# Sequence changes in a nanobody against an archaeal PIN-family toxin

The target is a putative toxin-antitoxin system toxin component of the PIN family, from Archaea.

Target sequence: MDANTILSGLFFRGNERALLLRSLEGELALVFAEDVIEEVYTVLQDSFAEHPDLPTALRFLETIFEAGELVARREYRAEVEGWARRMRDHKDAPLAAASVVAEVDALVTGDKDLLVLKQIGTIPILRTKELLEHIDGRSKVP

Starting nanobody, numbered sequentially: DVQLQASGGGSVQAGGSLRLSCVASQNVSRFLALGWYRQVPGSQRERVALILGSSTYYAGSVEGRFTISRDNAKNSIYLQMNNLKPEDSAVYYCRAARYNSYWGQGTQVTVSS

Here is the predicted structure of the unmutated complex.
Amino acid sequence: MDANTILSGLFFRGNERALLLRSLEGELALVFAEDVIEEVYTVLQDSFAEHPDLPTALRFLETIFEAGELVARREYRAEVEGWARRMRDHKDAPLAAASVVAEVDALVTGDKDLLVLKQIGTIPILRTKELLEHIDGRSKVP
Amino acid sequence: DVQLQASGGGSVQAGGSLRLSCVASQNVSRFLALGWYRQVPGSQRERVALILGSSTYYAGSVEGRFTISRDNAKNSIYLQMNNLKPEDSAVYYCRAARYNSYWGQGTQVTVSS
């Protein structure tokens, strides 16, 4: 998951929050890159420090991170430079590198620069709604 | 506890075809992700094909030659491999996943020049 998707799920009702809750219900396993975790906390501190819901959001965030899997920077940092050269926006390189190293089944993002790629290797790049449709369609098929 | 049994490997000459099968002990419709992976000794395992929900995805090296499918009635996942090349030689593993991942034991594919 990218940082903006996590942040949207913390503060707003919608698909992003629904996906976070599905992880807590054991419907899927979320994987978080260390760089994404750091970005989420940085944005919370810099942009949401005075938000009245911040304490509740932080408790929710910590529960989400405890239920998921962390990919430490040391596991993917060797691949970041290679991905940065292949991508127009080098800021996406850590997320791409972590996704490949962790062998994730999908990369969930709202970033149009990533979405236009459609996939990285065999890793589909999906909007949150698309992933939820896969989960719900599979759950509703007899 | 889900068990996967992979089969269908063997030896074939370049340009040939093989169909791999993977039988699950539980209904494969319960899983979010179904995939085939391959590994050559001394190299990292790579995913060659994925079913995610109703969509399929392939590694570039096998696209157009390999087809992943499932048969929910038989609790099975398949990999149809056409126009095989020597570089396709590997041990092939099936995988089924929702929250946890479950792996088959592997089946050897050997493609001769």

All structures and effects described here are model predictions, plausible but untested by experiment.

## 1. L52F

The first mutant changes CDR2 of the starting reference, where L52 rests against target H134. L52F is predicted to bind more tightly. The ring reaches target D105, A106, P124, L126 and L131 as well as H134, and probably fills a largely nonpolar patch better than leucine. Although binder R98 loses its salt bridge to target E27, this mutant becomes the reference.

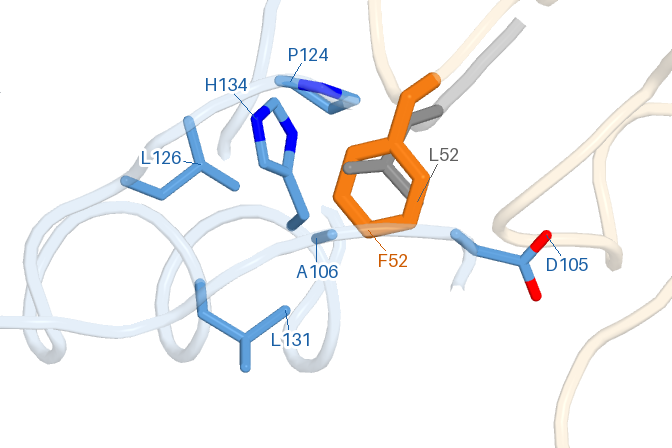
L52F beside target D105, A106, P124, L126, L131 and H134, with the old side chain gray, the new one orange and target residues blue. Each close-up shows one of several predicted models, with close polar atoms joined by dashes; some don't hold up in repeat predictions, and the text doesn't count them.

## 2. S29D and S54N

Binder S29 in CDR1 has no stable partner, and S54 in CDR2 only grazes target H134. Together, S29D and S54N give a large predicted gain. D29 forms a salt bridge with target R138 and hydrogen bonds with S139, while N54 hydrogen-bonds to R138. These bonds plausibly secure the target's C-terminal loop, though neither change can be credited alone. Both enter the reference.

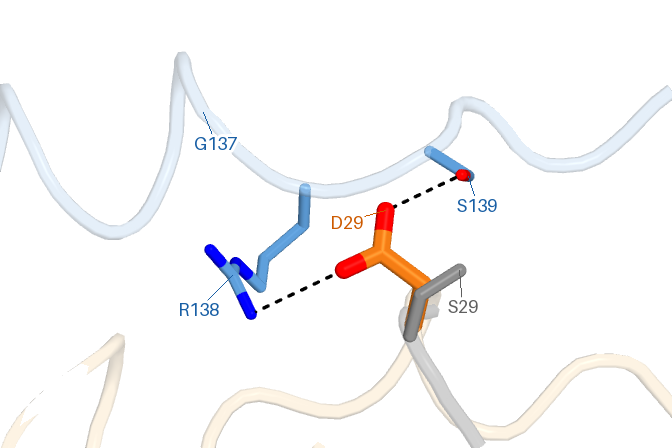
S29D near target G137, R138 and S139.

## 3. F52L

F52L restores leucine where the binder's ring covers the patch around target P124, L126 and L131. The reversal is predicted to be deleterious. Leucine reaches only target P124 and H134, and binder L32 loses contact with target R138. This supports the value of filling the patch, and F52 stays.

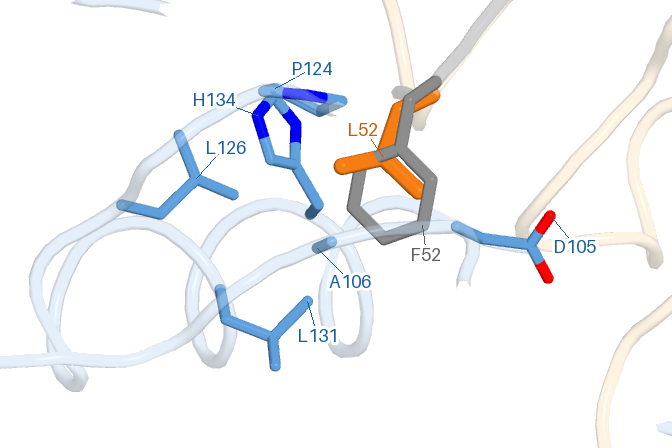
F52L with target D105, A106, P124, L126, L131 and H134.

## 4. L50Y

L50Y enlarges a CDR2 side chain that lies against target P124. By the model, this mutant is much less likely to bind. It cannot be placed reliably on the target, so no contacts explain the result, though tyrosine may be too bulky for the space. The reference keeps L50.

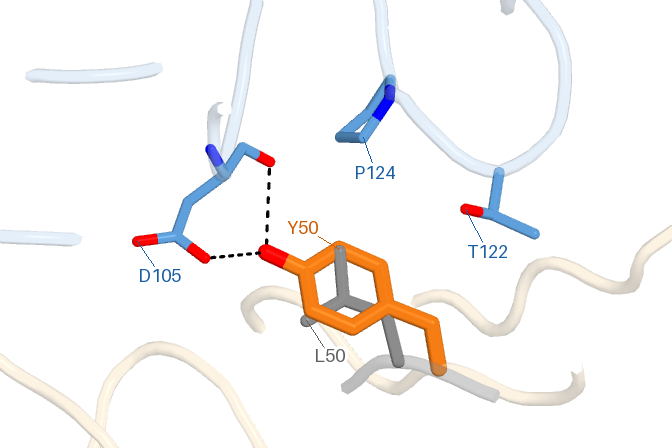
L50Y near target D105, T122 and P124.

## 5. D29G and Y57F

D29G removes the binder carboxylate beside target R138 and S139. Y57F removes the hydroxyl from a CDR2 ring touching target Q119, T122 and P124. The result is a large predicted loss, and neither change is kept.

F57 retains the same neighbors, whereas G29 has no lasting contact and binder L32 and N54 disengage from target R138. A loosened hold on the C-terminal loop is a likely cause, but the missing hydroxyl may also matter.

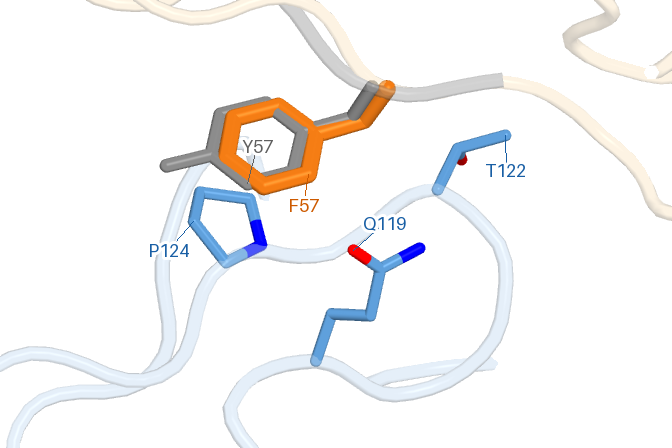
Y57F beside target Q119, T122 and P124.

## 6. R30F

In CDR1, R30F replaces an arginine that touches target V141. The change is predicted to be beneficial. F30 lies along target K140, V141 and P142, while binder N27 gains contact with P142 and D29 adds a hydrogen bond to the backbone of target S139. A flat, nonpolar ring probably suits valine and proline better than a flexible, charged chain does. F30 joins the reference.

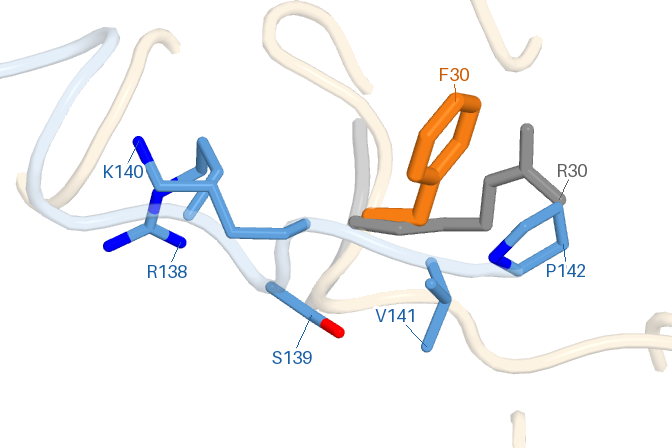
R30F alongside target residues R138 to P142.

## 7. Y99R

Y99R alters CDR3, where the tyrosine sits against target G26, L28 and A29. Its predicted effect is neutral. Arginine still touches G26 and L28 and hydrogen-bonds to the target backbone at S23, L28 and A67. The new bonds may simply offset the lost ring, and the reference retains Y99.

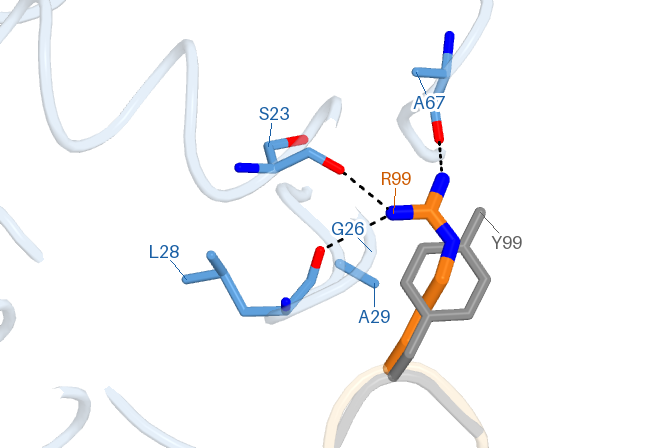
Y99R among target S23, G26, L28, A29 and A67.

## 8. F52H

F52H substitutes a smaller, polar ring for the binder phenylalanine that meets target D105, A106, P124, L126, L131 and H134. This mutant is predicted to bind far more weakly, and the model finds no dependable bound arrangement. Together with the leucine result, this suggests that the site needs both size and nonpolar character. F52 is retained.

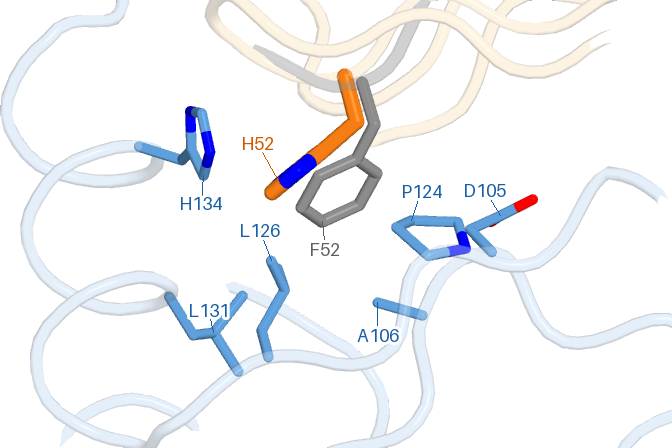
F52H laid onto the reference pose, with target D105, A106, P124, L126, L131 and H134.

## 9. L50A and G53D

Both changes fall in CDR2. L50A shortens a side chain touching target D105 and P124, while G53D adds a carboxylate where glycine only brushes target H134 and R138. The pair is predicted to be deleterious and is set aside.

D53 hydrogen-bonds to H134 and forms a salt bridge with R138, but A50 scarcely reaches the target, and binder R98 loses its bonds to target E27. Lost packing or lost glycine flexibility could outweigh the new bonds; this mutant cannot distinguish them.

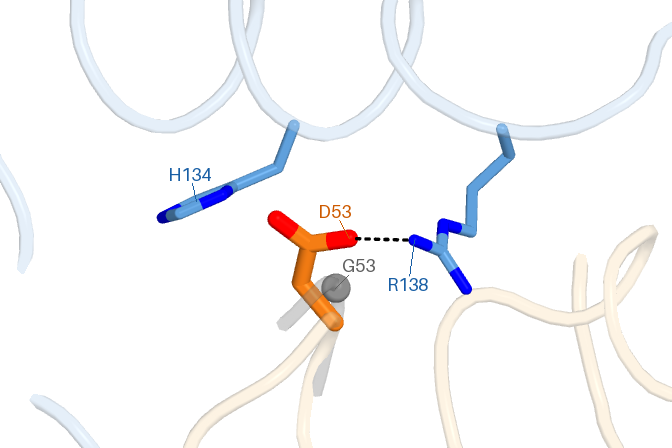
G53D next to target H134 and R138.

## 10. Y57S

Y57S removes the binder ring spanning target Q119, T122 and P124. A predicted loss follows. Serine touches only T122, hydrogen-bonding to its backbone, while binder R47 loses its own bond to that backbone. A small polar group seems a poor substitute for broad aromatic contact, and Y57 remains.

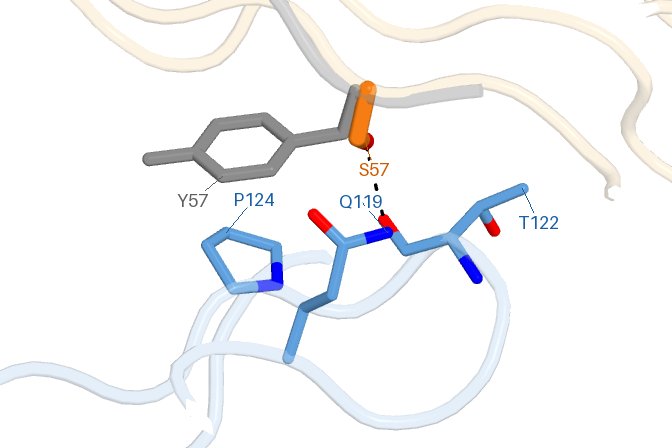
Y57S with target Q119, T122 and P124.

## 11. Y99R and S101A

Y99R again replaces the ring beside target G26, L28 and A29, now with S101A at a CDR3 position lacking persistent target contact. Predicted binding is essentially unchanged. R99 makes the same backbone bonds as in mutant 7, and A101 stays unengaged, which probably explains its apparent indifference. Neither change is adopted.

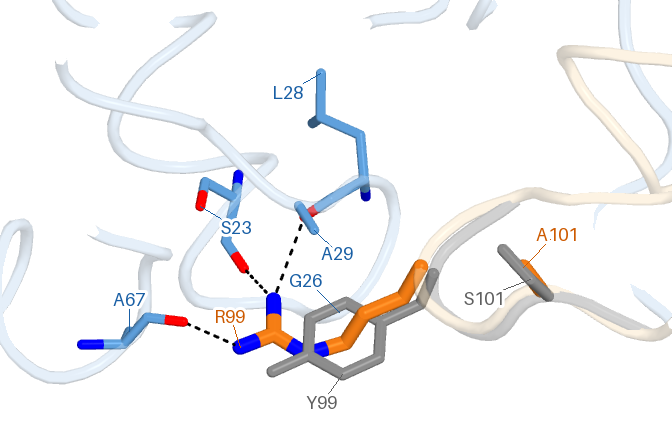
Y99R and S101A, with target S23, G26, L28, A29 and A67.

## 12. S55G and Y99R

S55G removes a CDR2 side chain that skims target H134, and Y99R replaces the tyrosine on target G26, L28 and A29. By the model, the mutant is about as likely to bind as the reference, which stands. G55 has no regular partner, and R99 touches G26 and L28 without its earlier hydrogen bonds, suggesting that those bonds add little.

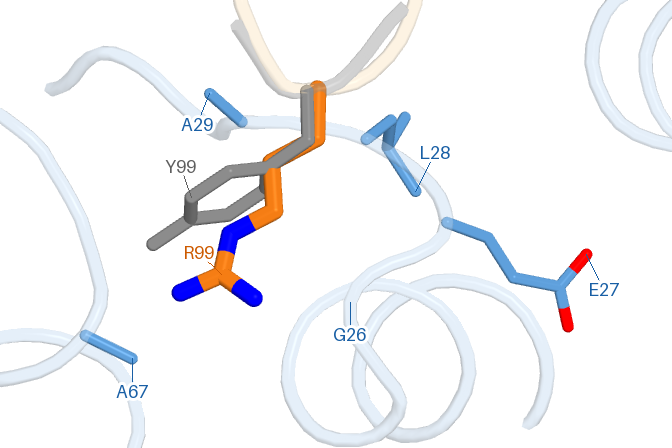
Y99R near target G26, E27, L28, A29 and A67.

## 13. R95A

R95A removes the CDR3 side chain that forms a salt bridge with target D105. The change is predicted to be strongly deleterious, and no convincing complex emerges. Because binder A33, L50 and F52 surround D105 in the reference, its charge may need R95 for compensation, even with binder R47 also paired to it. R95 is kept.

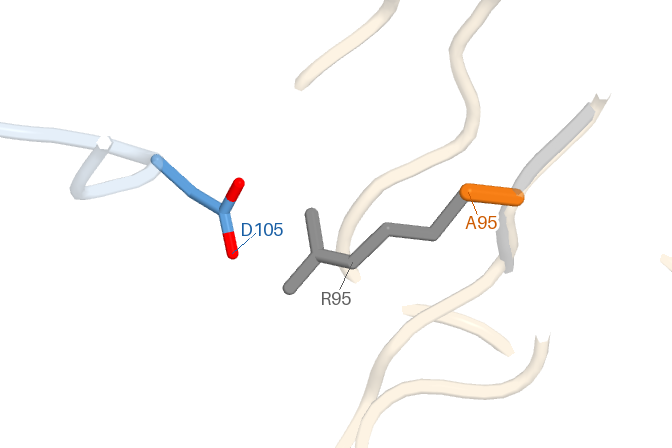
R95A laid onto the reference pose, beside target D105.

## 14. A33S and Y99R

A33S adds a hydroxyl to a CDR1 residue touching target D105, while Y99R exchanges the ring against target G26, L28 and A29. The combination is predicted to be neutral. S33 hydrogen-bonds to D105, and R99 bonds to the target backbone as in mutant 7. These bonds may only repay the cost of stripping water from polar groups. The reference is unchanged.

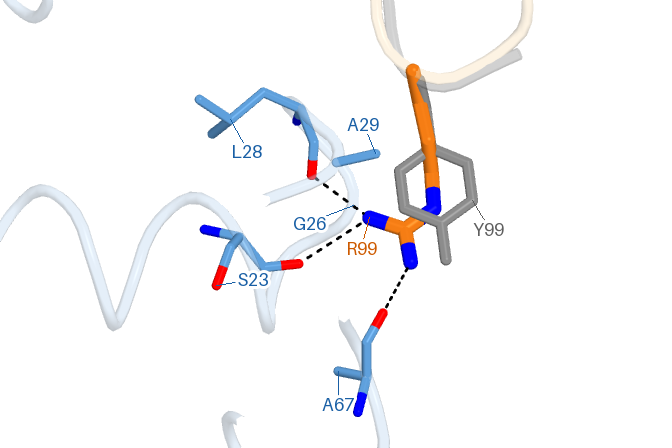
Y99R with target S23, G26, L28, A29 and A67.

## 15. F30Y and L50Q

F30Y modifies the binder ring along target K140, V141 and P142, and L50Q replaces the leucine against target D105 and P124. The model predicts neither gain nor loss. Y30 preserves the ring's contacts, and Q50 hydrogen-bonds to the backbones of target D105 and T122, while binder R47 loses its bond to the T122 backbone. Glutamine may fit because it is close to leucine in size. Neither change is carried forward.

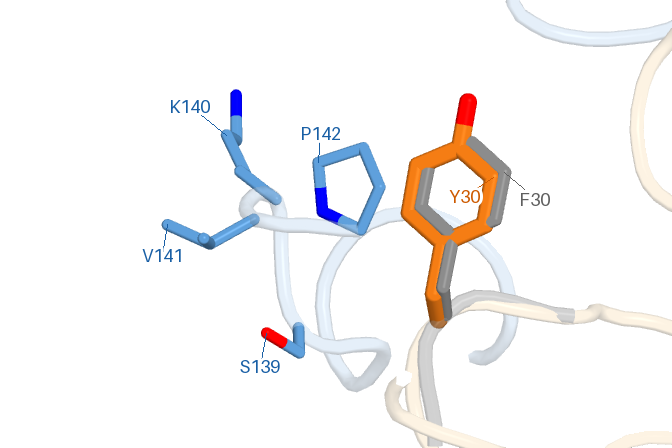
F30Y alongside target S139, K140, V141 and P142.

## The final design and what the predictions favor

The best design is mutant 6, which carries S29D, R30F, L52F and S54N. It is predicted to bind much more tightly than the starting nanobody, with a confidently modelled interface.

Final sequence: DVQLQASGGGSVQAGGSLRLSCVASQNVDFFLALGWYRQVPGSQRERVALIFGNSTYYAGSVEGRFTISRDNAKNSIYLQMNNLKPEDSAVYYCRAARYNSYWGQGTQVTVSS

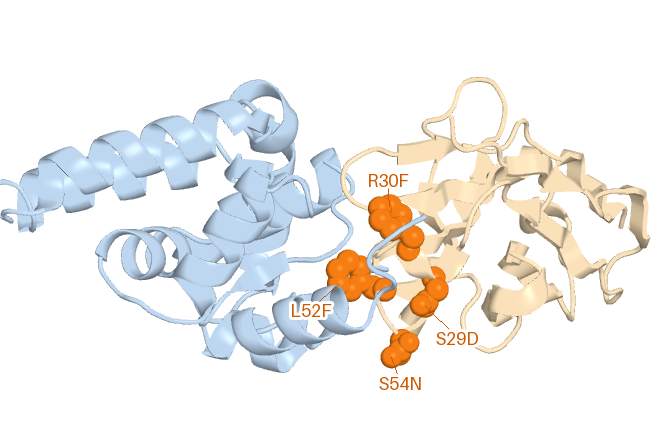
The final complex, with the target pale blue, the binder pale orange and side chains that differ from the start as orange spheres.

The predictions favor a binder that meets target D105 with positive charge, supplied by R95 alongside framework R47. Nearby, they favor a large nonpolar ring at binder position 52 for the patch around target L126 and L131, a ring at 57 against target P124, and a medium-sized side chain at 50. The target's C-terminal loop is best served by an aromatic residue at binder position 30, with the binder pair D29 and N54 engaging target R138 and S139.

Binder positions 33, 55, 99 and 101 tolerate the changes tried, but extra hydrogen bonds do not guarantee a predicted gain. By the model, the changes to avoid are removing R95, placing a smaller or polar residue at 52, putting tyrosine at 50 and trimming 57 to serine, along with the pairs D29G with Y57F and L50A with G53D.